The target is the tRNA threonylcarbamoyladenosine biosynthesis protein TsaE from an unclassified Lysobacter: MDKFLPNPEATDAFAESLARTQQSPALIWLKGDLGAGKSAFSRAYLRTLGVTGAIKSPTYTLVELYALPDGRQAAHLDLYRLAGPDDVEFLGLPDRASLHIALIEWPEQGAIALGAPDLQIELSMQGEGRDARLTAMNPAAQAWLLRAESALAAL

The starting binder is a nanobody, numbered sequentially along its chain: QVQLQESGGGLVQAGGSLRLSCTASGRTSGIIRMGWFRQAPGKDREFVAAIDWDGGRTDNAGSVKGRFTISRDNAKNTVYLQMNSLKPEDTAVYYCAALRNLPGPPRGIRRYWGQGTQVTVSS

Predicted starting complex, target first:
């Protein structure tokens, strides 16, 4: 699925549609160059899930955890500074049994060590906006993309 | 450089317990996470447990969940692995590991390994 996001509000709306239509625990790989909107997408996703307070960049901490209203957790990871999959394995996914979502930036650094993704989202600059390429990695993720697209179109 | 020194390995009967320790020395500022891997003969090295150096997050491999507990003492630059209800399958060399933020530009992450300590669980 390819989408054009003309402005930051469109990125937020897209993240919101995915977060509202998520039905099962998931891993999202967020690909794109520095400044492509990965962190903005992640923040909007977390806010939609009910995260209130500070949303800290995981650039230096590598992992940030957020408590969700339903008692589950969300994780936001930034793997940019890791050397490869062995370091990513050591980092791990915190509290896998209670995770609702993991948002993984820079998955190219070896995020496969954390498990296969459900969705891959590649953001790239296109003029003043962003191109988003979304790849469902399994049938449930494909159905999720369709629900999210329908929800976004109803707005 | 960071040096990691393990201790506490040995021979124990199945169902028994051991406590491993790992002390970091040298350039320890910037350590963000420490933990344990293990390697049985003829097997790949596998993750066992890890703890964030700041904050309280711990992680355990599924195979040791509920039996092994990782903890830390930052004042001593030391992490501990309490291993309970040991099984013959836990027999391996246990390696301490650390992730460290490197100072200065370009900033990066480096992983360090200890020499390993043998744990043998007899049936």
């Amino acid at each position: 699925m390819d989408k054009f996001l003309p402005n930051p509000e469109a990125t937020d709306a897209f993240a919101e549609s995915l977060a509202r239509t998520q039905q099962s625990p998931a891993l999202i790989w967020l690909k794109g160059d520095l400044g492509a909107g990965k962190s903005a997408f992640s923040r909007a996703y977390l806010r939609t899930l009910g995260v209130t307070g500070a949303i800290k960049s995981p650039t230096y901490t590598l992992v940030e955890l957020y408590a969700l209203p339903d008692g589950r957790q969300a994780a936001h990871l930034d793997l940019y500074r890791l050397a490869g999959p062995d370091d990513v394995e050591f980092l791990g996914l915190p509290d896998r049994a209670s995770l609702h979502i993991a948002l993984i930036e820079w998955p190219e650094q070896g995020a496969i060590a954390l498990g296969a993704p459900d969705l891959q989202i590649e953001l790239s600059m296109q003029g003043e906006g962003r191109d988003a390429r979304l790849t469902a990695m399994n049938p449930a993720a494909q159905a999720w993309l369709l629900r999210a697209e329908s929800a976004l179109a109803a707005l | 450089q960071v040096q990691l020194q393990e201790s506490g390995g040995g021979l124990v009967q199945a169902g028994g317990s051991l406590r491993l320790s790992c002390t970091a020395s040298g350039r320890t500022s910037g350590i963000i996470r420490m933990g344990w891997f293990r390697q049985a003969p003829g097997k790949d090295r596998e993750f066992v447990a890890a703890i964030d150096w700041d904050g309280g997050r711990t992680d355990n491999a599924g195979s040791v969940k509920g039996r092994f507990t990782i903890s830390r003492d930052n004042a001593k630059n030391t992490v501990y692995l309490q291993m309970n209800s040991l099984k013959p399958e836990d027999t391996a060399v246990y390696y301490c590991a650390a992730l460290r933020n490197l100072p200065g530009p370009p900033r990066g992450i480096r992983r360090y390994w200890g020499q390993g300590t043998q744990v043998t669980v007899s049936s």

The site centres on a short target helix bearing Asp86, Asp87, Glu89, Phe90 and Leu91, flanked by loops around Tyr60, Arg81 and Gly92. Binder Phe37, Phe47, Ala50, Ala97 and Leu99 surround target Phe90, while CDR3 runs alongside target Arg81. All structures and changes in binding described here are computed predictions, not experimental observations.

The first step changes binder leucine 99 to tyrosine and glycine 108 to arginine, and it ranks far lower than the start. Leu99 sat against target Phe90, and the Gly108 backbone hydrogen-bonded to target Arg81. The variant has no reliable binding pose, so neither mutation can be singled out.

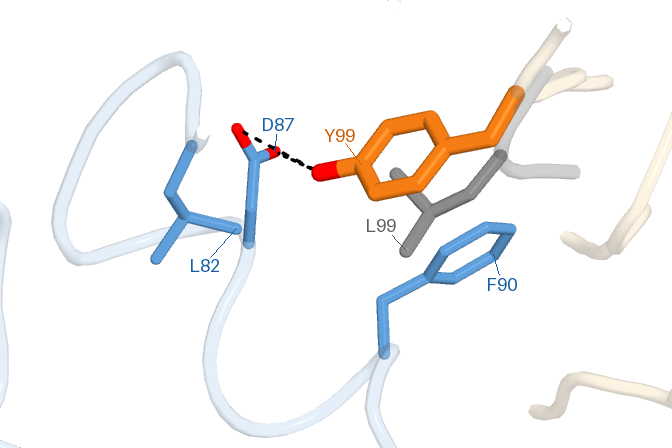
Leucine 99 to tyrosine is shown with the old side chain gray, the new one orange, and target Leu82, Asp87 and Phe90 blue. Dashes in these pictures mark polar contacts in a single prediction; the description keeps to bonds found in a majority of the models.

Changing alanine 97 to phenylalanine and alanine 98 to tryptophan leaves the ranking about level. Phe97 keeps the contact with target Phe90, while Trp98 finds no lasting partner. Contacts with target Tyr60 appear, but binder Phe47 and Ala50 leave Phe90, so gains and losses may cancel. The starting design stays.

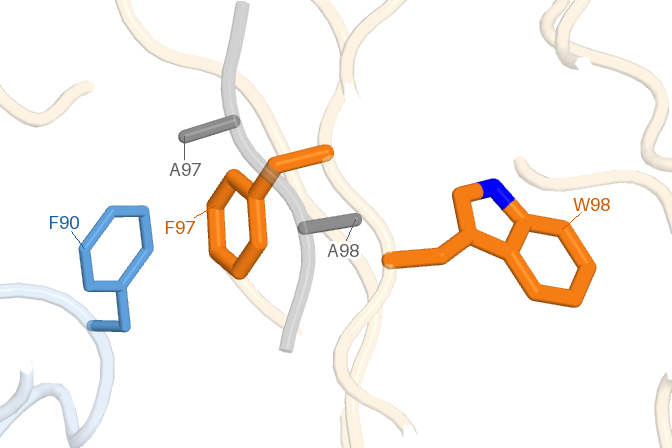
Alanine 97 to phenylalanine and alanine 98 to tryptophan appear beside target Phe90.

Next, arginine 57 to methionine with leucine 99 to isoleucine ranks lower than the start. Methionine cannot make the hydrogen bond that Arg57, in CDR2, gave to the backbone of target Leu91, and isoleucine changes the shape offered to Phe90. Either could matter, as the variant cannot be placed with confidence.

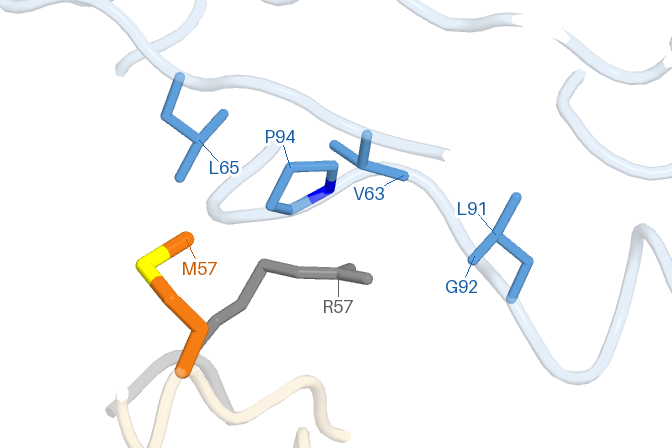
Arginine 57 to methionine is overlaid on the earlier pose, near target Leu65, Leu91 and Gly92.

On its own, leucine 99 to valine ranks far lower than the start. No dependable pose emerges, but this step isolates the position. Valine is still hydrophobic, only shorter and branched nearer the backbone, which suggests that leucine's reach and shape matter against target Phe90.

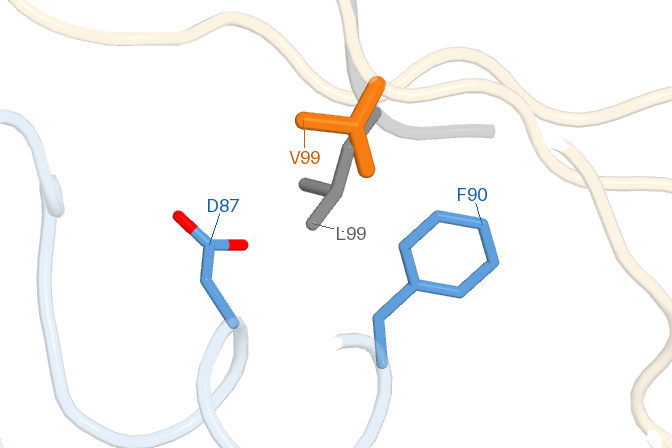
Leucine 99 to valine is shown with target Asp87 and Phe90.

With glycine 35 to valine and glycine 108 to lysine, the design ranks higher and becomes the best design so far. In CDR1, Gly35 hardly reached target Phe90, whereas Val35 rests against it, plausibly filling a gap. Lys108 only grazes target Arg81, losing glycine's backbone hydrogen bond. In the framework, Arg45 gains a salt bridge to target Glu89, and Phe47 shifts from Glu89 and Phe90 to Gly92. Valine looks the likelier contributor, but the pair is not separated and both carry forward.

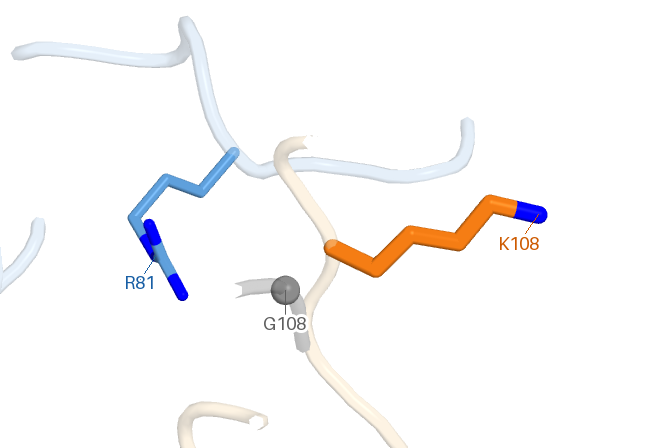
Glycine 108 to lysine appears next to target Arg81.

Mutating isoleucine 109 to glutamate ranks lower than the best design so far. Ile109, in CDR3, paired backbone to backbone with target Arg81 and lay against Arg81, Leu82 and Asp87. Glu109 holds no stable contact, and binder Gly104 and Arg110 bond to Arg81 instead. Repulsion from target Asp87 may be displacing the loop.

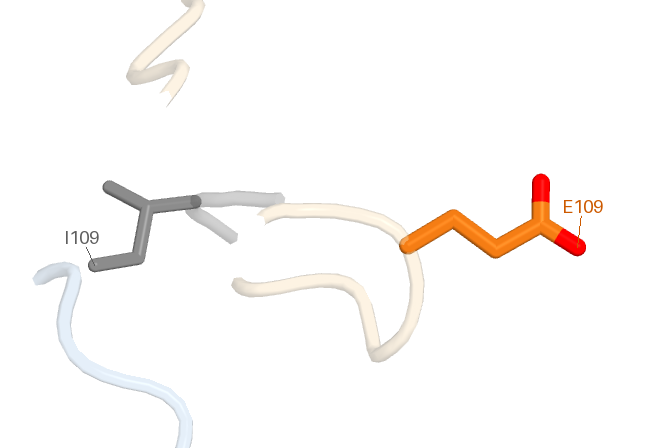
Isoleucine 109 to glutamate is shown with the old binder overlaid on the new pose and no target residue near enough to draw.

Valine 35 to methionine also ranks lower, so valine stays. Met35 still touches target Phe90, but binder Ala97 no longer does. The longer side chain probably crowds the pocket around the ring.

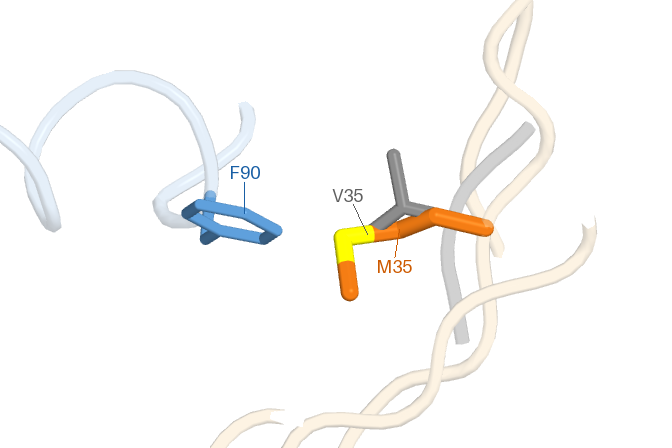
Valine 35 to methionine is drawn beside target Phe90.

The step from arginine 111 to tyrosine drops the ranking sharply. Arg111, in CDR3, formed a salt bridge with target Asp87 and leaned on Phe90. The variant has no trustworthy pose, and losing the positive charge beside this acidic helix is a likely cause.

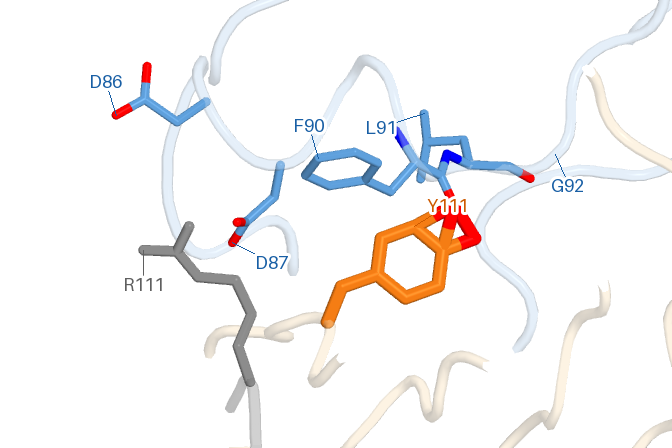
Arginine 111 to tyrosine is shown near target Asp86, Asp87 and Phe90.

Leucine 102 to aspartate plus arginine 107 to phenylalanine ranks about the same as the best design so far and is not kept. Binder position 102 only brushes target Arg81 either way. At 107, packing against Arg81 gives way to a backbone hydrogen bond with it. Removing a positive charge beside Arg81 might be expected to help, but this pair shows no net benefit.

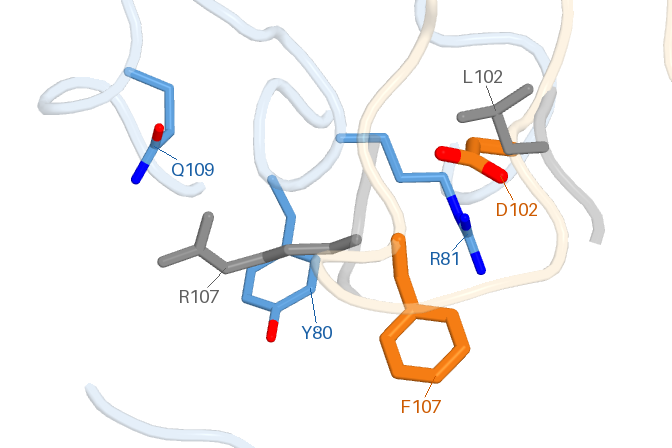
Arginine 107 to phenylalanine and leucine 102 to aspartate appear with target Tyr80, Arg81 and Gln109.

Combining arginine 33 to threonine with alanine 97 to tryptophan ranks far lower. Arg33, in CDR1, hydrogen-bonded to the backbone of target Phe90 and Leu91, a distance threonine is unlikely to span. Tryptophan may also overfill the space where Ala97 met Phe90. Without a credible pose, both explanations remain open.

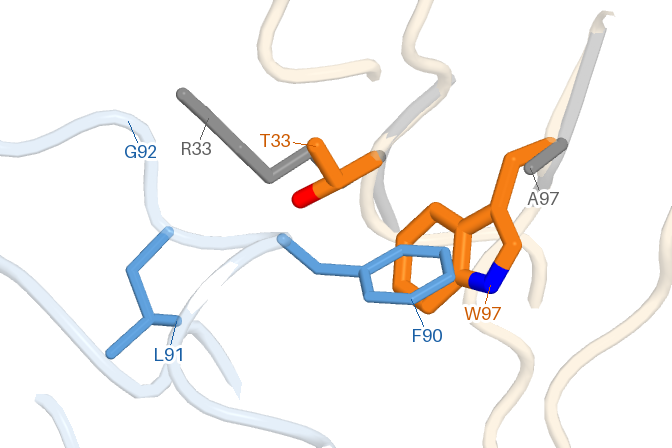
Arginine 33 to threonine and alanine 97 to tryptophan are overlaid on the earlier pose, beside target Phe90, Leu91 and Gly92.

Aspartate 59 to glutamate with arginine 107 to proline ranks higher, and both join the best design so far. In CDR2, Asp59 touched only target Gly92, while the longer Glu59 extends along Leu93 and Pro94 too. Pro107 keeps the contact with target Arg81, adds Tyr80 and may stiffen CDR3. Binder Ile32 and Arg33 also reach target Thr61, with Arg33 giving up its bond to Phe90. Either mutation, or both, could account for the gain.

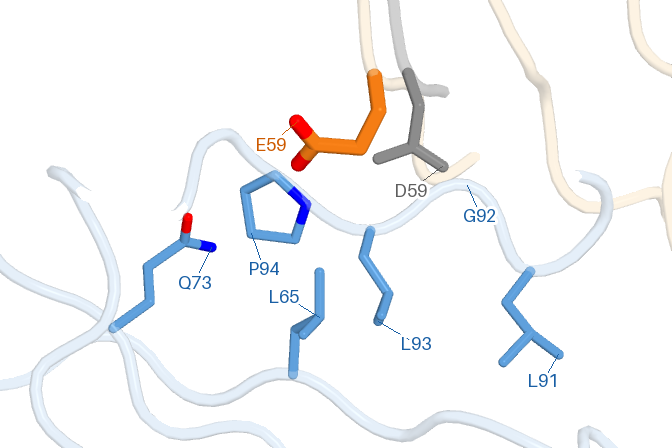
Aspartate 59 to glutamate is shown with target Leu65, Gly92, Leu93 and Pro94.

After glycine 30 to arginine and alanine 97 to aspartate, the design ranks far lower. Gly30, in CDR1, scarcely met target Tyr60, while Ala97 lined the pocket for Phe90. Burying a charge against that ring seems the likelier problem, although the pose is too uncertain to confirm it.

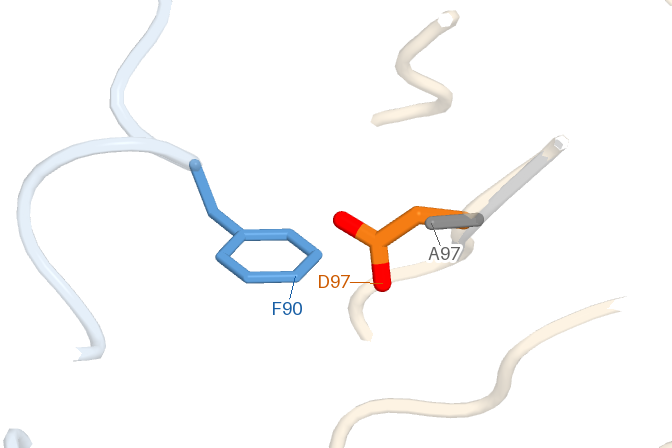
Alanine 97 to aspartate is overlaid on the earlier pose next to target Phe90.

Leucine 99 to phenylalanine with asparagine 101 to isoleucine likewise ranks far lower. Asn101, in CDR3, hydrogen-bonded to target Arg81 and the Tyr60 backbone, which an isoleucine side chain cannot do. Phenylalanine may also fit poorly where Leu99 met target Phe90. No convincing pose is available to distinguish the effects.

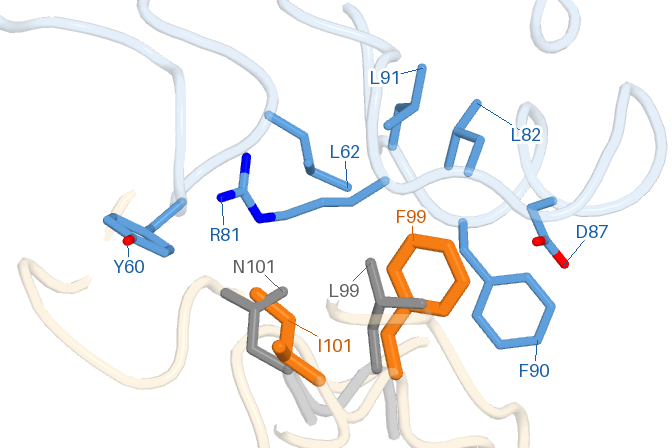
Leucine 99 to phenylalanine and asparagine 101 to isoleucine appear with target Tyr60, Arg81 and Phe90.

Changing isoleucine 109 to threonine ranks higher and is carried forward. Thr109 gives up contact with target Leu62, Leu82 and Asp87, but keeps the backbone pairing with Arg81 and adds a side-chain hydrogen bond to that residue's backbone. Binder Arg33 regains its bond to target Phe90, while Asn101 stops resting on Arg81. A small, neutral hydroxyl seems to secure the pairing that glutamate disrupted.

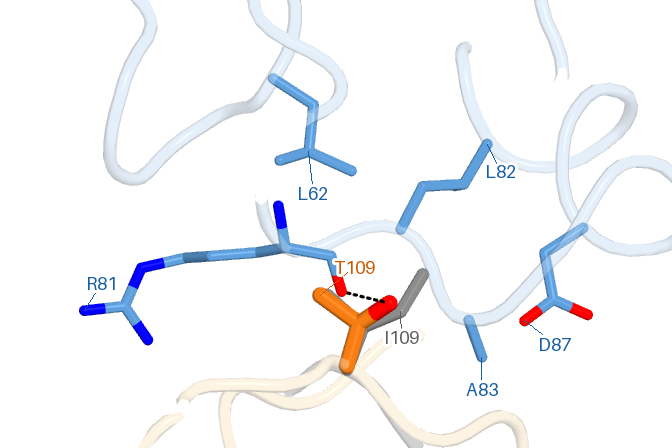
Isoleucine 109 to threonine is shown with target Leu62, Arg81, Leu82 and Asp87.

Arginine 57 to threonine together with glutamate 59 to tyrosine ranks far lower than the best design so far. Arg57 lay against target Leu65 and hydrogen-bonded to the backbone of Leu91 and Gly92, whereas Thr57 makes no persistent contact. Tyr59 keeps target Gly92 and picks up Leu65, but loses Leu93 and Pro94. Binder Thr109 also loses its side-chain bond to Arg81. A new bond from binder Arg33 to Leu91 apparently cannot make up for all this.

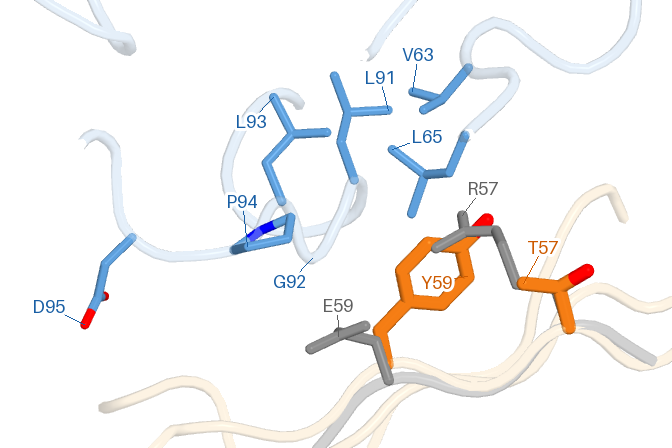
Glutamate 59 to tyrosine and arginine 57 to threonine appear with target Leu65, Leu91, Gly92 and Pro94.

The best design overall carries Val35, Glu59, Pro107, Lys108 and Thr109, has a confidently predicted interface, and ranks far higher than the start: QVQLQESGGGLVQAGGSLRLSCTASGRTSGIIRMVWFRQAPGKDREFVAAIDWDGGRTENAGSVKGRFTISRDNAKNTVYLQMNSLKPEDTAVYYCAALRNLPGPPPKTRRYWGQGTQVTVSS

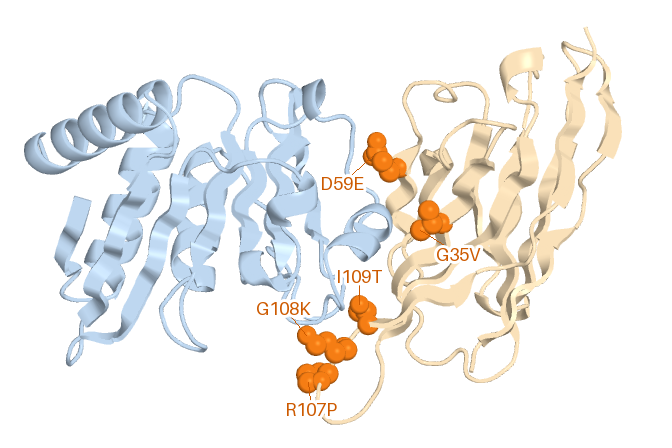
The whole final complex shows the target in pale blue, the binder in pale orange, and side chains that differ from the start as orange spheres.

Against this target, the predictions favor a snug hydrophobic pocket for Phe90, built from binder Val35, Phe37, Ala97, Leu99 and Trp113. Valine suits position 35 better than methionine. Every variant replacing Leu99 ranks lower, though only valine is tested alone. At 97, phenylalanine is tolerated while 35 is still glycine, and tryptophan and aspartate appear only in pairs that rank far lower.

Around the pocket, the predictions favor binder arginines: Arg45 and Arg111 for salt bridges to target Glu89 and Asp87, and Arg33 and Arg57 for hydrogen bonds to the target backbone. At the edges, they favor a small hydroxyl at binder position 109 beside target Arg81 and, on paired evidence only, glutamate at 59 and proline at 107. The changes to avoid are crowding or charging the Phe90 pocket, putting glutamate at 109, and replacing the arginines at 33, 57 or 111 with side chains that lack their reach or charge.